# Minibinder designs against a Streptomyces thioesterase domain-containing protein

The target was a thioesterase domain-containing protein from Streptomyces.

Target sequence: MPPDDCDHLLLCFPYSGCGASMYRQWPDRIGDTAVVPLQLPGRETRMGEAHYGTYENLAEQMTAELGPVLDRDFSVFGHCGAALAAFEFARRMASDDTRSPTTCFVSSQVAPDDGPYGRFLDMSEDELRVVVVNLLGLVTPTKRLVDFFVKVLVDDLAANKVYRPDRSTTDSFEIRAIGWSADVEIPHGLMDGWARWGRCTSLVLDGDHQAFVKAPGHLLDALQAGVEADTRAL

Starting binder sequence: MTFFEEFLQKFDEAQKNYPEVTDKEAEKVKEALREIVKEIKTPKEQIFQLIPVVINPEIFKISEDSAKVIAEALNKSSDKYLS

Modelled complex:
């Protein structure tokens, strides 16, 4: 339950291979904005549900689930693959102007028409298997454990690979593109394309691809400042 | 025996090969993992939630050696639940 004394919600989308628990180091609030980590279908407590398949399908499900219960102005945050999920949700909500988020924060992800981008996206299943074996760090991993993890990666990558949203005006919310200075996975210089998708402000924070997980102060400051600025630009 | 009970037994076995992982650290790690899976009832989902801990242990405040113990425990406890 978000605190009653917060005027704004920040809906935080978990990224590939993680659930809402990836935000466990984030504070419960940032100024007057409540931090709301999301549980997605096919992840964590929802694993018995089918994988959502596409970001469009996920956005449709989340709009139906969250729309009736969102009782405050809100913004969305997503990092890497979750940034595209968050963006598609923002677009779906904004199709009804009375339900639009204020800000869509996209961290370490290229714009939809510059994608798909990422080191795993070009890999064959055999190459992904090698990556998974190396990540697990096991001498003799069982085939089923490796196959299970490979399938999780393949399903998440498939959503990214097929994401081709129509380019429509997104005047209802601001896009804030957050790059990270030492990010070798998604170099921040590749994020300029977000300007084609609506009103967009870009910034580069000090850190690597994973820095956001620890809720560093300069990230929290940027989130707070962005929500405040975009709220005042009525 | 649940998957997670079997996993914990395999954790204790694997820990013996990692002298840098003290019993005090192991108990803290096992409690953190219990918190991660406590609301999850299916073994496949529990296994799924433990994989990020192996891959990105620093996110969960878990040492590299403890992550290796977790990986070995997963490897030895997960197979029959993943068919």
């Amino acid at each position: 339950m978000p605190p009653d004394d917060c005027d704004h919600l920040l809906l935080c989308f978990p990224y590939s291979g993680c659930g809402a628990s990836m935000y466990r180091q984030w504070p419960d609030r940032i100024g007057d904005t409540a931090v709301v980590p999301l549980q997605l279908p096919g992840r964590e407590t929802r694993m018995g549900e089918a994988h959502y398949g596409t970001y469009e399908n996920l956005a449709e499900q989340m709009t139906a689930e969250l729309g009736p219960v969102l009782d405050r102005d809100f913004s969305v945050f997503g990092h890497c693959g979750a940034a595209l999920a968050a963006f598609e949700f923002a677009r779906r909500m904004a199709s009804d102007d009375t339900r639009s988020p204020t800000t869509c924060f996209v961290s370490s992800q290229v714009a939809p028409d510059d994608g798909p981008y990422g080191r795993f996206l070009d890999m064959s299943e055999d190459e992904l298997r090698v990556v998974v074996v190396n990540l697990l760090g096991l001498v003799t991993p069982t085939k089923r454990l490796v196959d299970f993890f490979v399938k999780v990666l393949v399903d998440d990558l498939a959503a990214n690979k097929v994401y081709r949203p129509d380019r429509s005006t997104t005047d209802s919310f601001e896009i804030r593109a957050i790059g990270w200075s030492a990010d070798v996975e998604i170099p921040h210089g590749l994020m300029d394309g977000w300007a084609r998708w609506g009103r967009c402000t870009s910034l580069v924070l000090d850190g690597d691809h994973q820095a956001f997980v620890k809720a560093p102060g300069h990230l929290l400051d940027a989130l707070q400042a962005g929500v405040e600025a975009d709220t005042r630009a009525l | 025996m649940t998957f997670f009970e079997e996993f914990l037994q395999k954790f204790d076995e694997a820990q013996k090969n990692y002298p840098e992982v003290t019993d005090k650290e192991a108990e803290k790690v096992k409690e953190a993992l219990r918190e991660i899976v406590k609301e999850i009832k299916t073994p496949k989902e529990q296994i799924f939630q433990l994989i990020p801990v192996v891959i990105n242990p620093e996110i969960f405040k878990i040492s590299e050696d403890s992550a290796k113990v977790i990986a070995e425990a997963l490897n030895k406890s997960s197979d029959k639940y993943l068919s």

Every structure and binding verdict here came from a prediction of the interface, not from measurement.

## 1. Lys44Ile and Ile59Met

With Lys44Ile and Ile59Met in place, the binder was predicted to fall far short of the starting design. Binder Lys44, in helix 3, had only grazed target Phe148, while loop residue Ile59 had rested on target Val213 and made a backbone hydrogen bond to target Gln25. The variant could not be placed reliably on the target, so the cause stayed unclear. The starting sequence remained the working design.

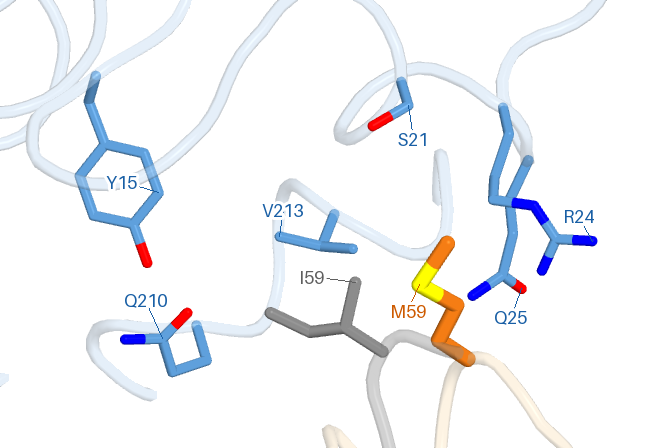
Ile59Met overlaid on the earlier pose, with the old side chain gray, the new one orange and target residues, including Gln25 and Val213, blue. Each close-up shows one of several predicted models, with close polar atoms joined by dashes; the text follows the consensus of the predictions, so the two can differ.

## 2. Glu72Lys and Asn75Tyr

Glu72Lys and Asn75Tyr were evaluated together, and the prediction for binding was strongly unfavorable. Both original helix 4 residues had touched target Leu138, and Asn75 had also met target Pro141 and hydrogen-bonded to the backbone of target Thr140 and Thr142. No dependable pose emerged, and the pair was dropped. A bulky tyrosine may not reproduce the bonds of a small amide, though the charge reversal could also have mattered.

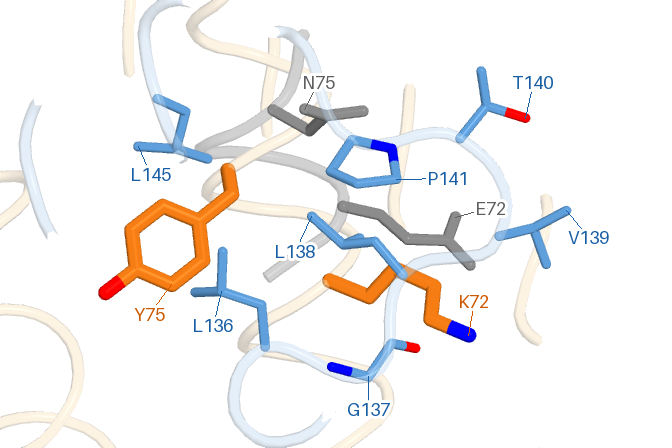
Asn75Tyr and Glu72Lys overlaid on the earlier pose, near target Leu138, Thr140 and Pro141.

## 3. Glu39Ser and Asn75Thr

Glu39Ser and Asn75Thr probably left the binder holding the target far less tightly, according to the prediction. The modelled pose was again uncertain, and neither was kept. Binder Glu39, in a loop, had made no consistent contact, so suspicion fell on the loss of Asn75. Threonine is polar but shorter and branched, and may not reach the target backbone as asparagine did.

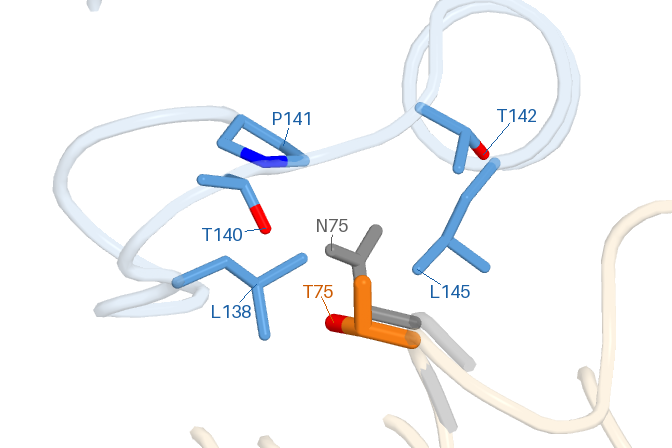
Asn75Thr beside target Thr140, Pro141 and Thr142.

## 4. Glu45Phe and Ile59Leu

With Glu45Phe and Ile59Leu, the binder ranked far below the working design in predicted binding and was set aside. Glu45, in helix 3, had lain against target Met47 and hydrogen-bonded to its backbone. Phenylalanine touched target Met47 and Gly48, but its ring could not supply that bond. Binder Leu59 met target Gln210 and Val213 and lacked the backbone bond to target Gln25. Either lost bond could have contributed.

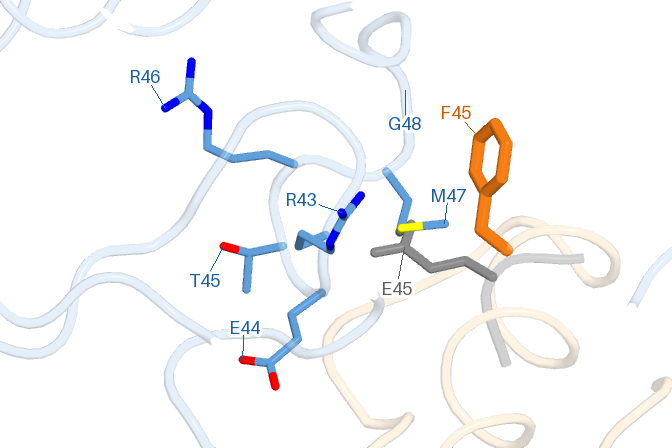
Glu45Phe beside target Thr45, Met47 and Gly48.

## 5. Glu45Asn and Ile59Leu

The computed outcome of Glu45Asn with Ile59Leu was a less stable complex, so the working design stood. The shorter Asn45 lost target Met47 and only brushed target Glu44 and Thr45. Binder Leu59 stayed on target Val213, again without the Gln25 bond. Since design 4 shared this leucine and fared worse, binder position 45 seemed to tolerate a small amide better than an aromatic ring.

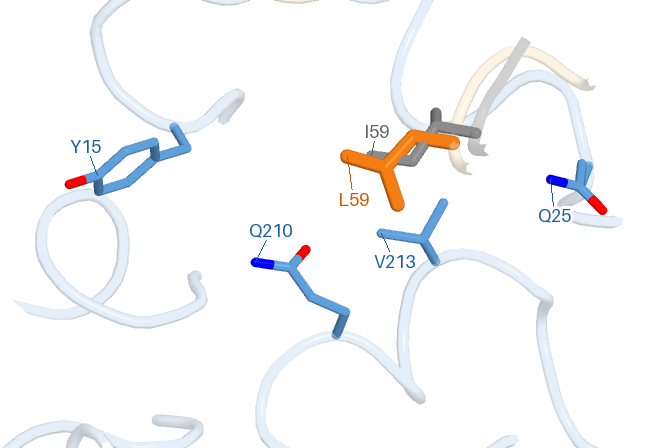
Ile59Leu among target Gln25, Gln210 and Val213.

## 6. Gln49Met

With Gln49Met in place, the binder was predicted to outperform the working design by a wide margin. This helix 3 position leaned on target Glu44 both before and after, and neighboring binder Phe48 gained a contact with the same glutamate. A flexible, nonpolar methionine may fit the carbon portion of Glu44 better, although the contacts hardly explained so large a gain. The replacement was carried forward.

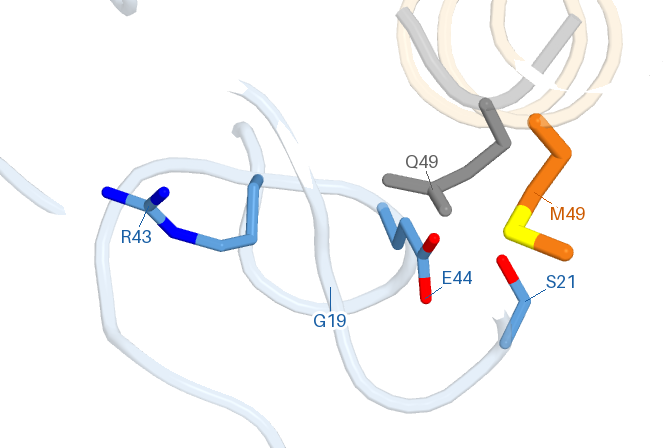
Gln49Met near target Ser21, Arg43 and Glu44.

## 7. Ile40Met and Glu45Gln

Ile40Met and Glu45Gln were assessed as a pair, and the computed call was favorable. Loop residue Ile40 had touched target Thr45, and the longer methionine reached target Glu44 as well. Binder Gln45 kept target Thr45 and Met47, trading contact with Glu44 for a hydrogen bond to the Thr45 backbone. Elsewhere, binder Met49 picked up target Ser21, and binder Ile51 target Leu145. Removing a negative charge near target Glu44 may have helped, but neither replacement was tested alone. Both entered the working design.

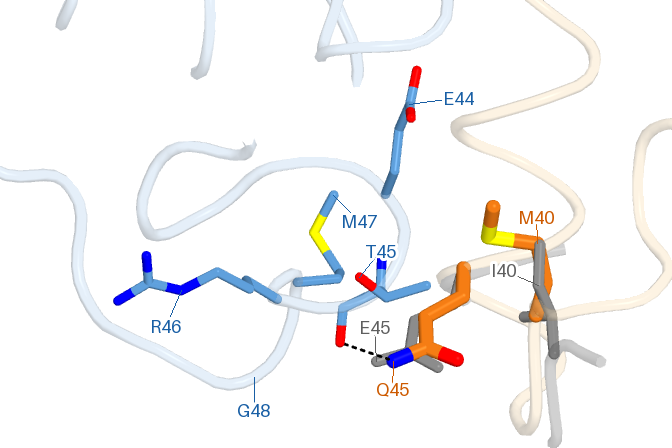
Glu45Gln and Ile40Met along target Glu44, Thr45 and Met47.

## 8. Pro52Gln and Ile59Val

Pro52Gln and Ile59Val were predicted to leave the binder gripping the target more tightly, and both were kept. Pro52, in helix 3, had scarcely reached target Cys18, whereas glutamine settled against it and hydrogen-bonded to the backbone of target Gly17. Binder Val59 retained target Met22 and Val213 but lost the Gln25 bond. Binder Phe48 gained target Phe149, while binder Glu58 lost a salt bridge to target Lys214. The new hydrogen bond and the removal of a helical proline were plausible causes, though valine's share was unknown.

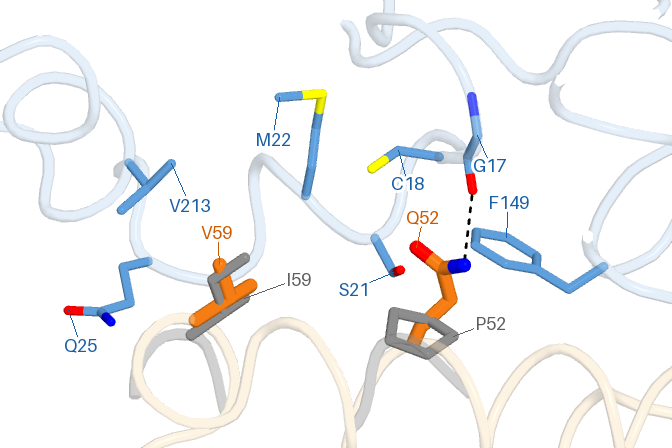
Ile59Val and Pro52Gln with target Gly17, Cys18, Met22 and Val213.

## 9. Val54Tyr and Leu74Trp

With Val54Tyr and Leu74Trp, the modelled binder ranked far below the working design and was discarded. Binder Val54 had rested on target Leu136, and tyrosine added a bond to that residue's backbone and a contact with target Gly137. In helix 4, Trp74 kept leucine's contact with target Leu145 and also reached Leu136. These added contacts did not explain the decline, but two large rings converging on one leucine may have crowded the interface.

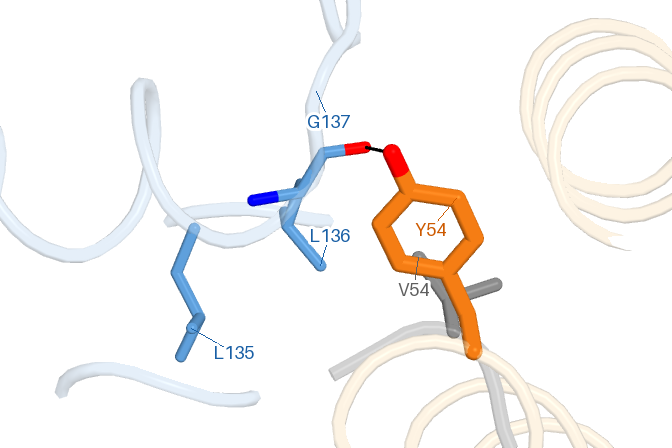
Val54Tyr beside target Leu135, Leu136 and Gly137.

## 10. Glu39Tyr and Leu82Asp

The predicted outcome of Glu39Tyr with Leu82Asp was a sharply destabilized complex, and neither was retained. Binder position 39 only skimmed target Thr45 with either side chain. Near the binder's C terminus, Leu82 had nestled against target Arg144, Leu145 and Phe148, and aspartate exchanged all of this for a salt bridge to Arg144. The charge pair was probably poor compensation for the lost hydrophobic packing.

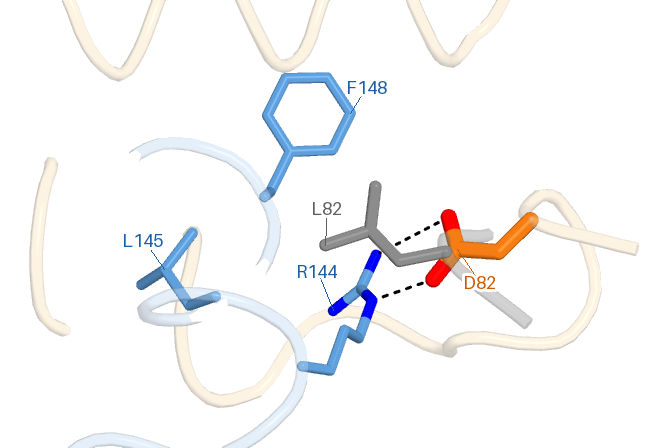
Leu82Asp with target Arg144, Leu145 and Phe148.

## 11. Met40Gln and Gln45Glu

With Met40Gln and Gln45Glu in place, the binder roughly matched the working design in predicted binding. Binder Gln40 gave up packing against target Glu44 and Thr45 but hydrogen-bonded to the Thr45 backbone. Binder Glu45 lacked glutamine's bond to that backbone and its contact with target Met47. One bond may have stood in for the other. The working design kept Met40 and Gln45.

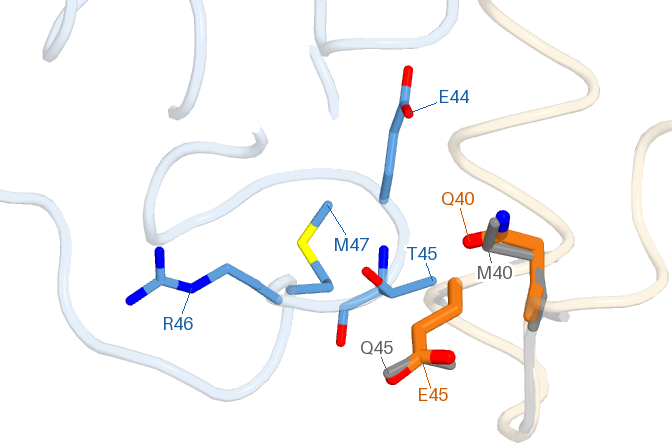
Gln45Glu and Met40Gln near target Glu44, Thr45 and Met47.

## 12. Val59Leu

Val59Leu was evaluated alone, and its predicted effect on binding was neutral. Leucine kept target Met22, exchanged target Val213 for Arg24 and Gln25, and restored the backbone bond to Gln25. This loop position appeared to accept either aliphatic residue, which hinted that binder position 45 had been the problem in designs 4 and 5, albeit in a different background. Valine stayed.

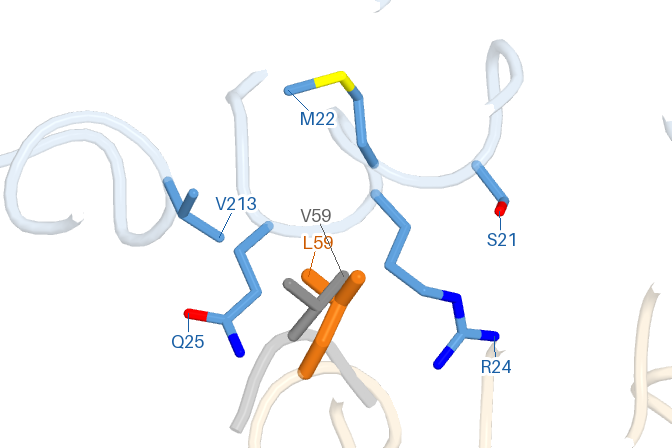
Val59Leu among target Met22, Arg24, Gln25 and Val213.

## 13. Glu58Arg and Leu74Pro

Glu58Arg and Leu74Pro were predicted to leave the binder attached far less tightly, and were not adopted. Loop residue Arg58 kept glutamate's backbone bond to target Gln25, adding a salt bridge to target Asp208 and contacts with target Gln210 and Lys214. Binder Pro74, however, lost target Leu145, and nearby Asp79 lost its salt bridge to target Arg144. Proline lacks the backbone NH that a helix relies on, so distortion of helix 4 was the likelier cause.

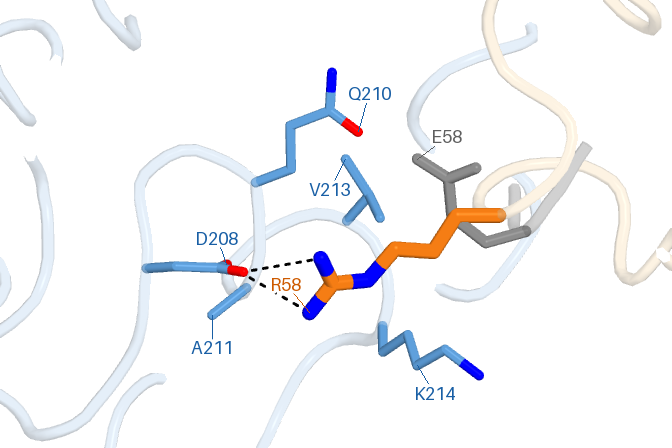
Glu58Arg near target Asp208, Gln210 and Lys214.

## 14. Lys44Tyr

With Lys44Tyr, the binder was expected to rank alongside the working design. Both side chains lay against target Phe148, suggesting that a ring offered no more there than lysine's carbon chain. Binder Phe48 lost target Phe149, as it had in designs 9, 10 and 13, so that loss alone was unlikely to explain their declines. Lysine was retained.

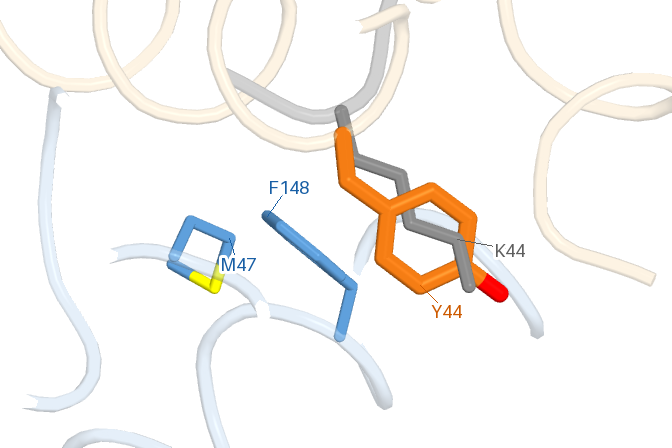
Lys44Tyr beside target Met47 and Phe148.

## 15. Ile47Leu and Ile55Arg

The modelled outcome of Ile47Leu with Ile55Arg was a much less stable complex, and the pair was rejected. Binder Leu47 touched target Phe148 just as isoleucine had. Further along helix 3, Arg55 kept target Leu135 and Phe149 and added bonds to the backbone of target Ser16 and Gly17, while binder Ile51 lost target Leu145. Placing a charge against nonpolar side chains probably cost more than the new bonds returned.

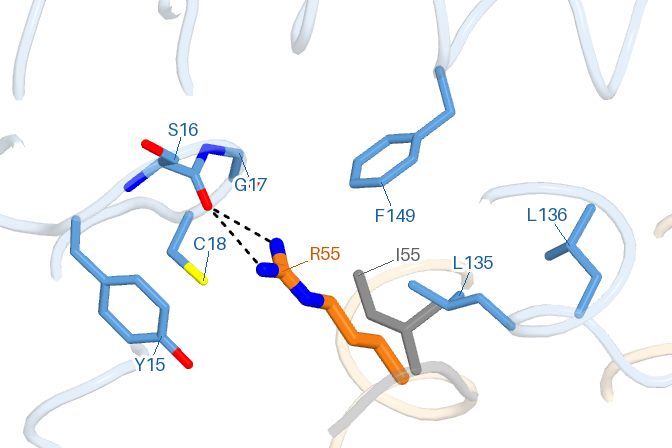
Ile55Arg with target Ser16, Gly17, Leu135 and Phe149.

## 16. Phe48Tyr and Ile51Leu

With Phe48Tyr and Ile51Leu in place, the binder was predicted to underperform the working design, which stayed unchanged. Binder Leu51 preserved the contacts with target Leu145, Phe148 and Phe149. Binder Tyr48 hydrogen-bonded to the backbone of target Gly17 and Gly19 but lost target Arg43, Phe149 and Val152. The hydroxyl may have drawn the ring out of its broad seat, though leucine's different shape could also have contributed.

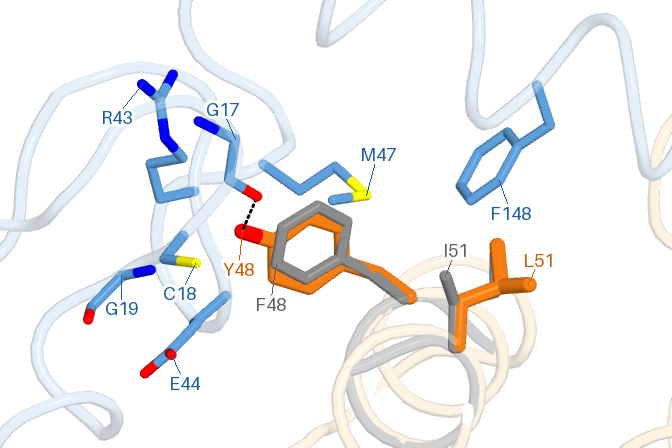
Phe48Tyr and Ile51Leu near target Gly17, Gly19, Met47 and Phe148.

## The final design and what the predictions favored

The best design overall was design 8, which carried Ile40Met, Glu45Gln, Gln49Met, Pro52Gln and Ile59Val. Its interface was modelled with confidence, and its predicted binding was far better than that of the starting design.

Final binder sequence: MTFFEEFLQKFDEAQKNYPEVTDKEAEKVKEALREIVKEMKTPKQQIFMLIQVVINPEVFKISEDSAKVIAEALNKSSDKYLS

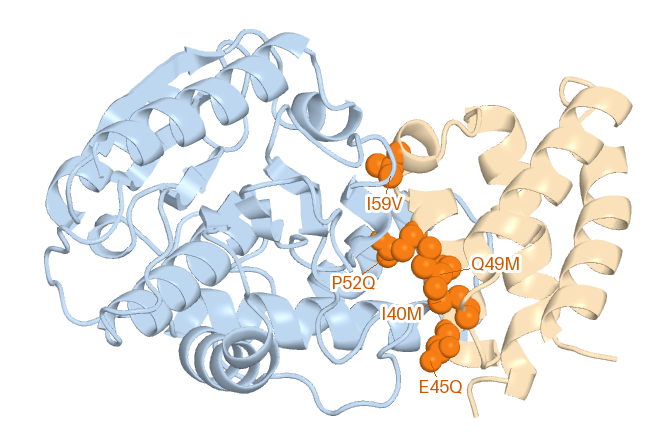
The final complex, with the target pale blue, the binder pale orange and side chains that differ from the start as orange spheres.

The predictions favored a nonpolar face on binder helix 3, where Ile47, Phe48, Ile51, Val54 and Ile55 covered target Leu135, Leu136, Leu145, Phe148, Phe149 and Val152. Binder Leu74 and Leu82 extended that patch. Methionine at binder position 49, against target Glu44, gave the only gain traceable to a single replacement.

Around this core, they favored amides able to reach the backbone of target loops: binder Asn75 at target Thr140 and Thr142, binder Gln52 at target Gly17, and binder Gln45 at target Thr45, although each was changed only alongside another residue. Binder Asp79 supplied a salt bridge to target Arg144. Binder position 44 accepted lysine or tyrosine, and position 59 valine or leucine.

Judging from paired replacements, the predictions argued against a charge at binder position 55 or 82, proline in helix 4, large rings at both 54 and 74, phenylalanine or asparagine at 45, tyrosine at 48, and the loss of Asn75. Extra hydrogen bonds and salt bridges did not rescue designs that gave up nonpolar packing in the core.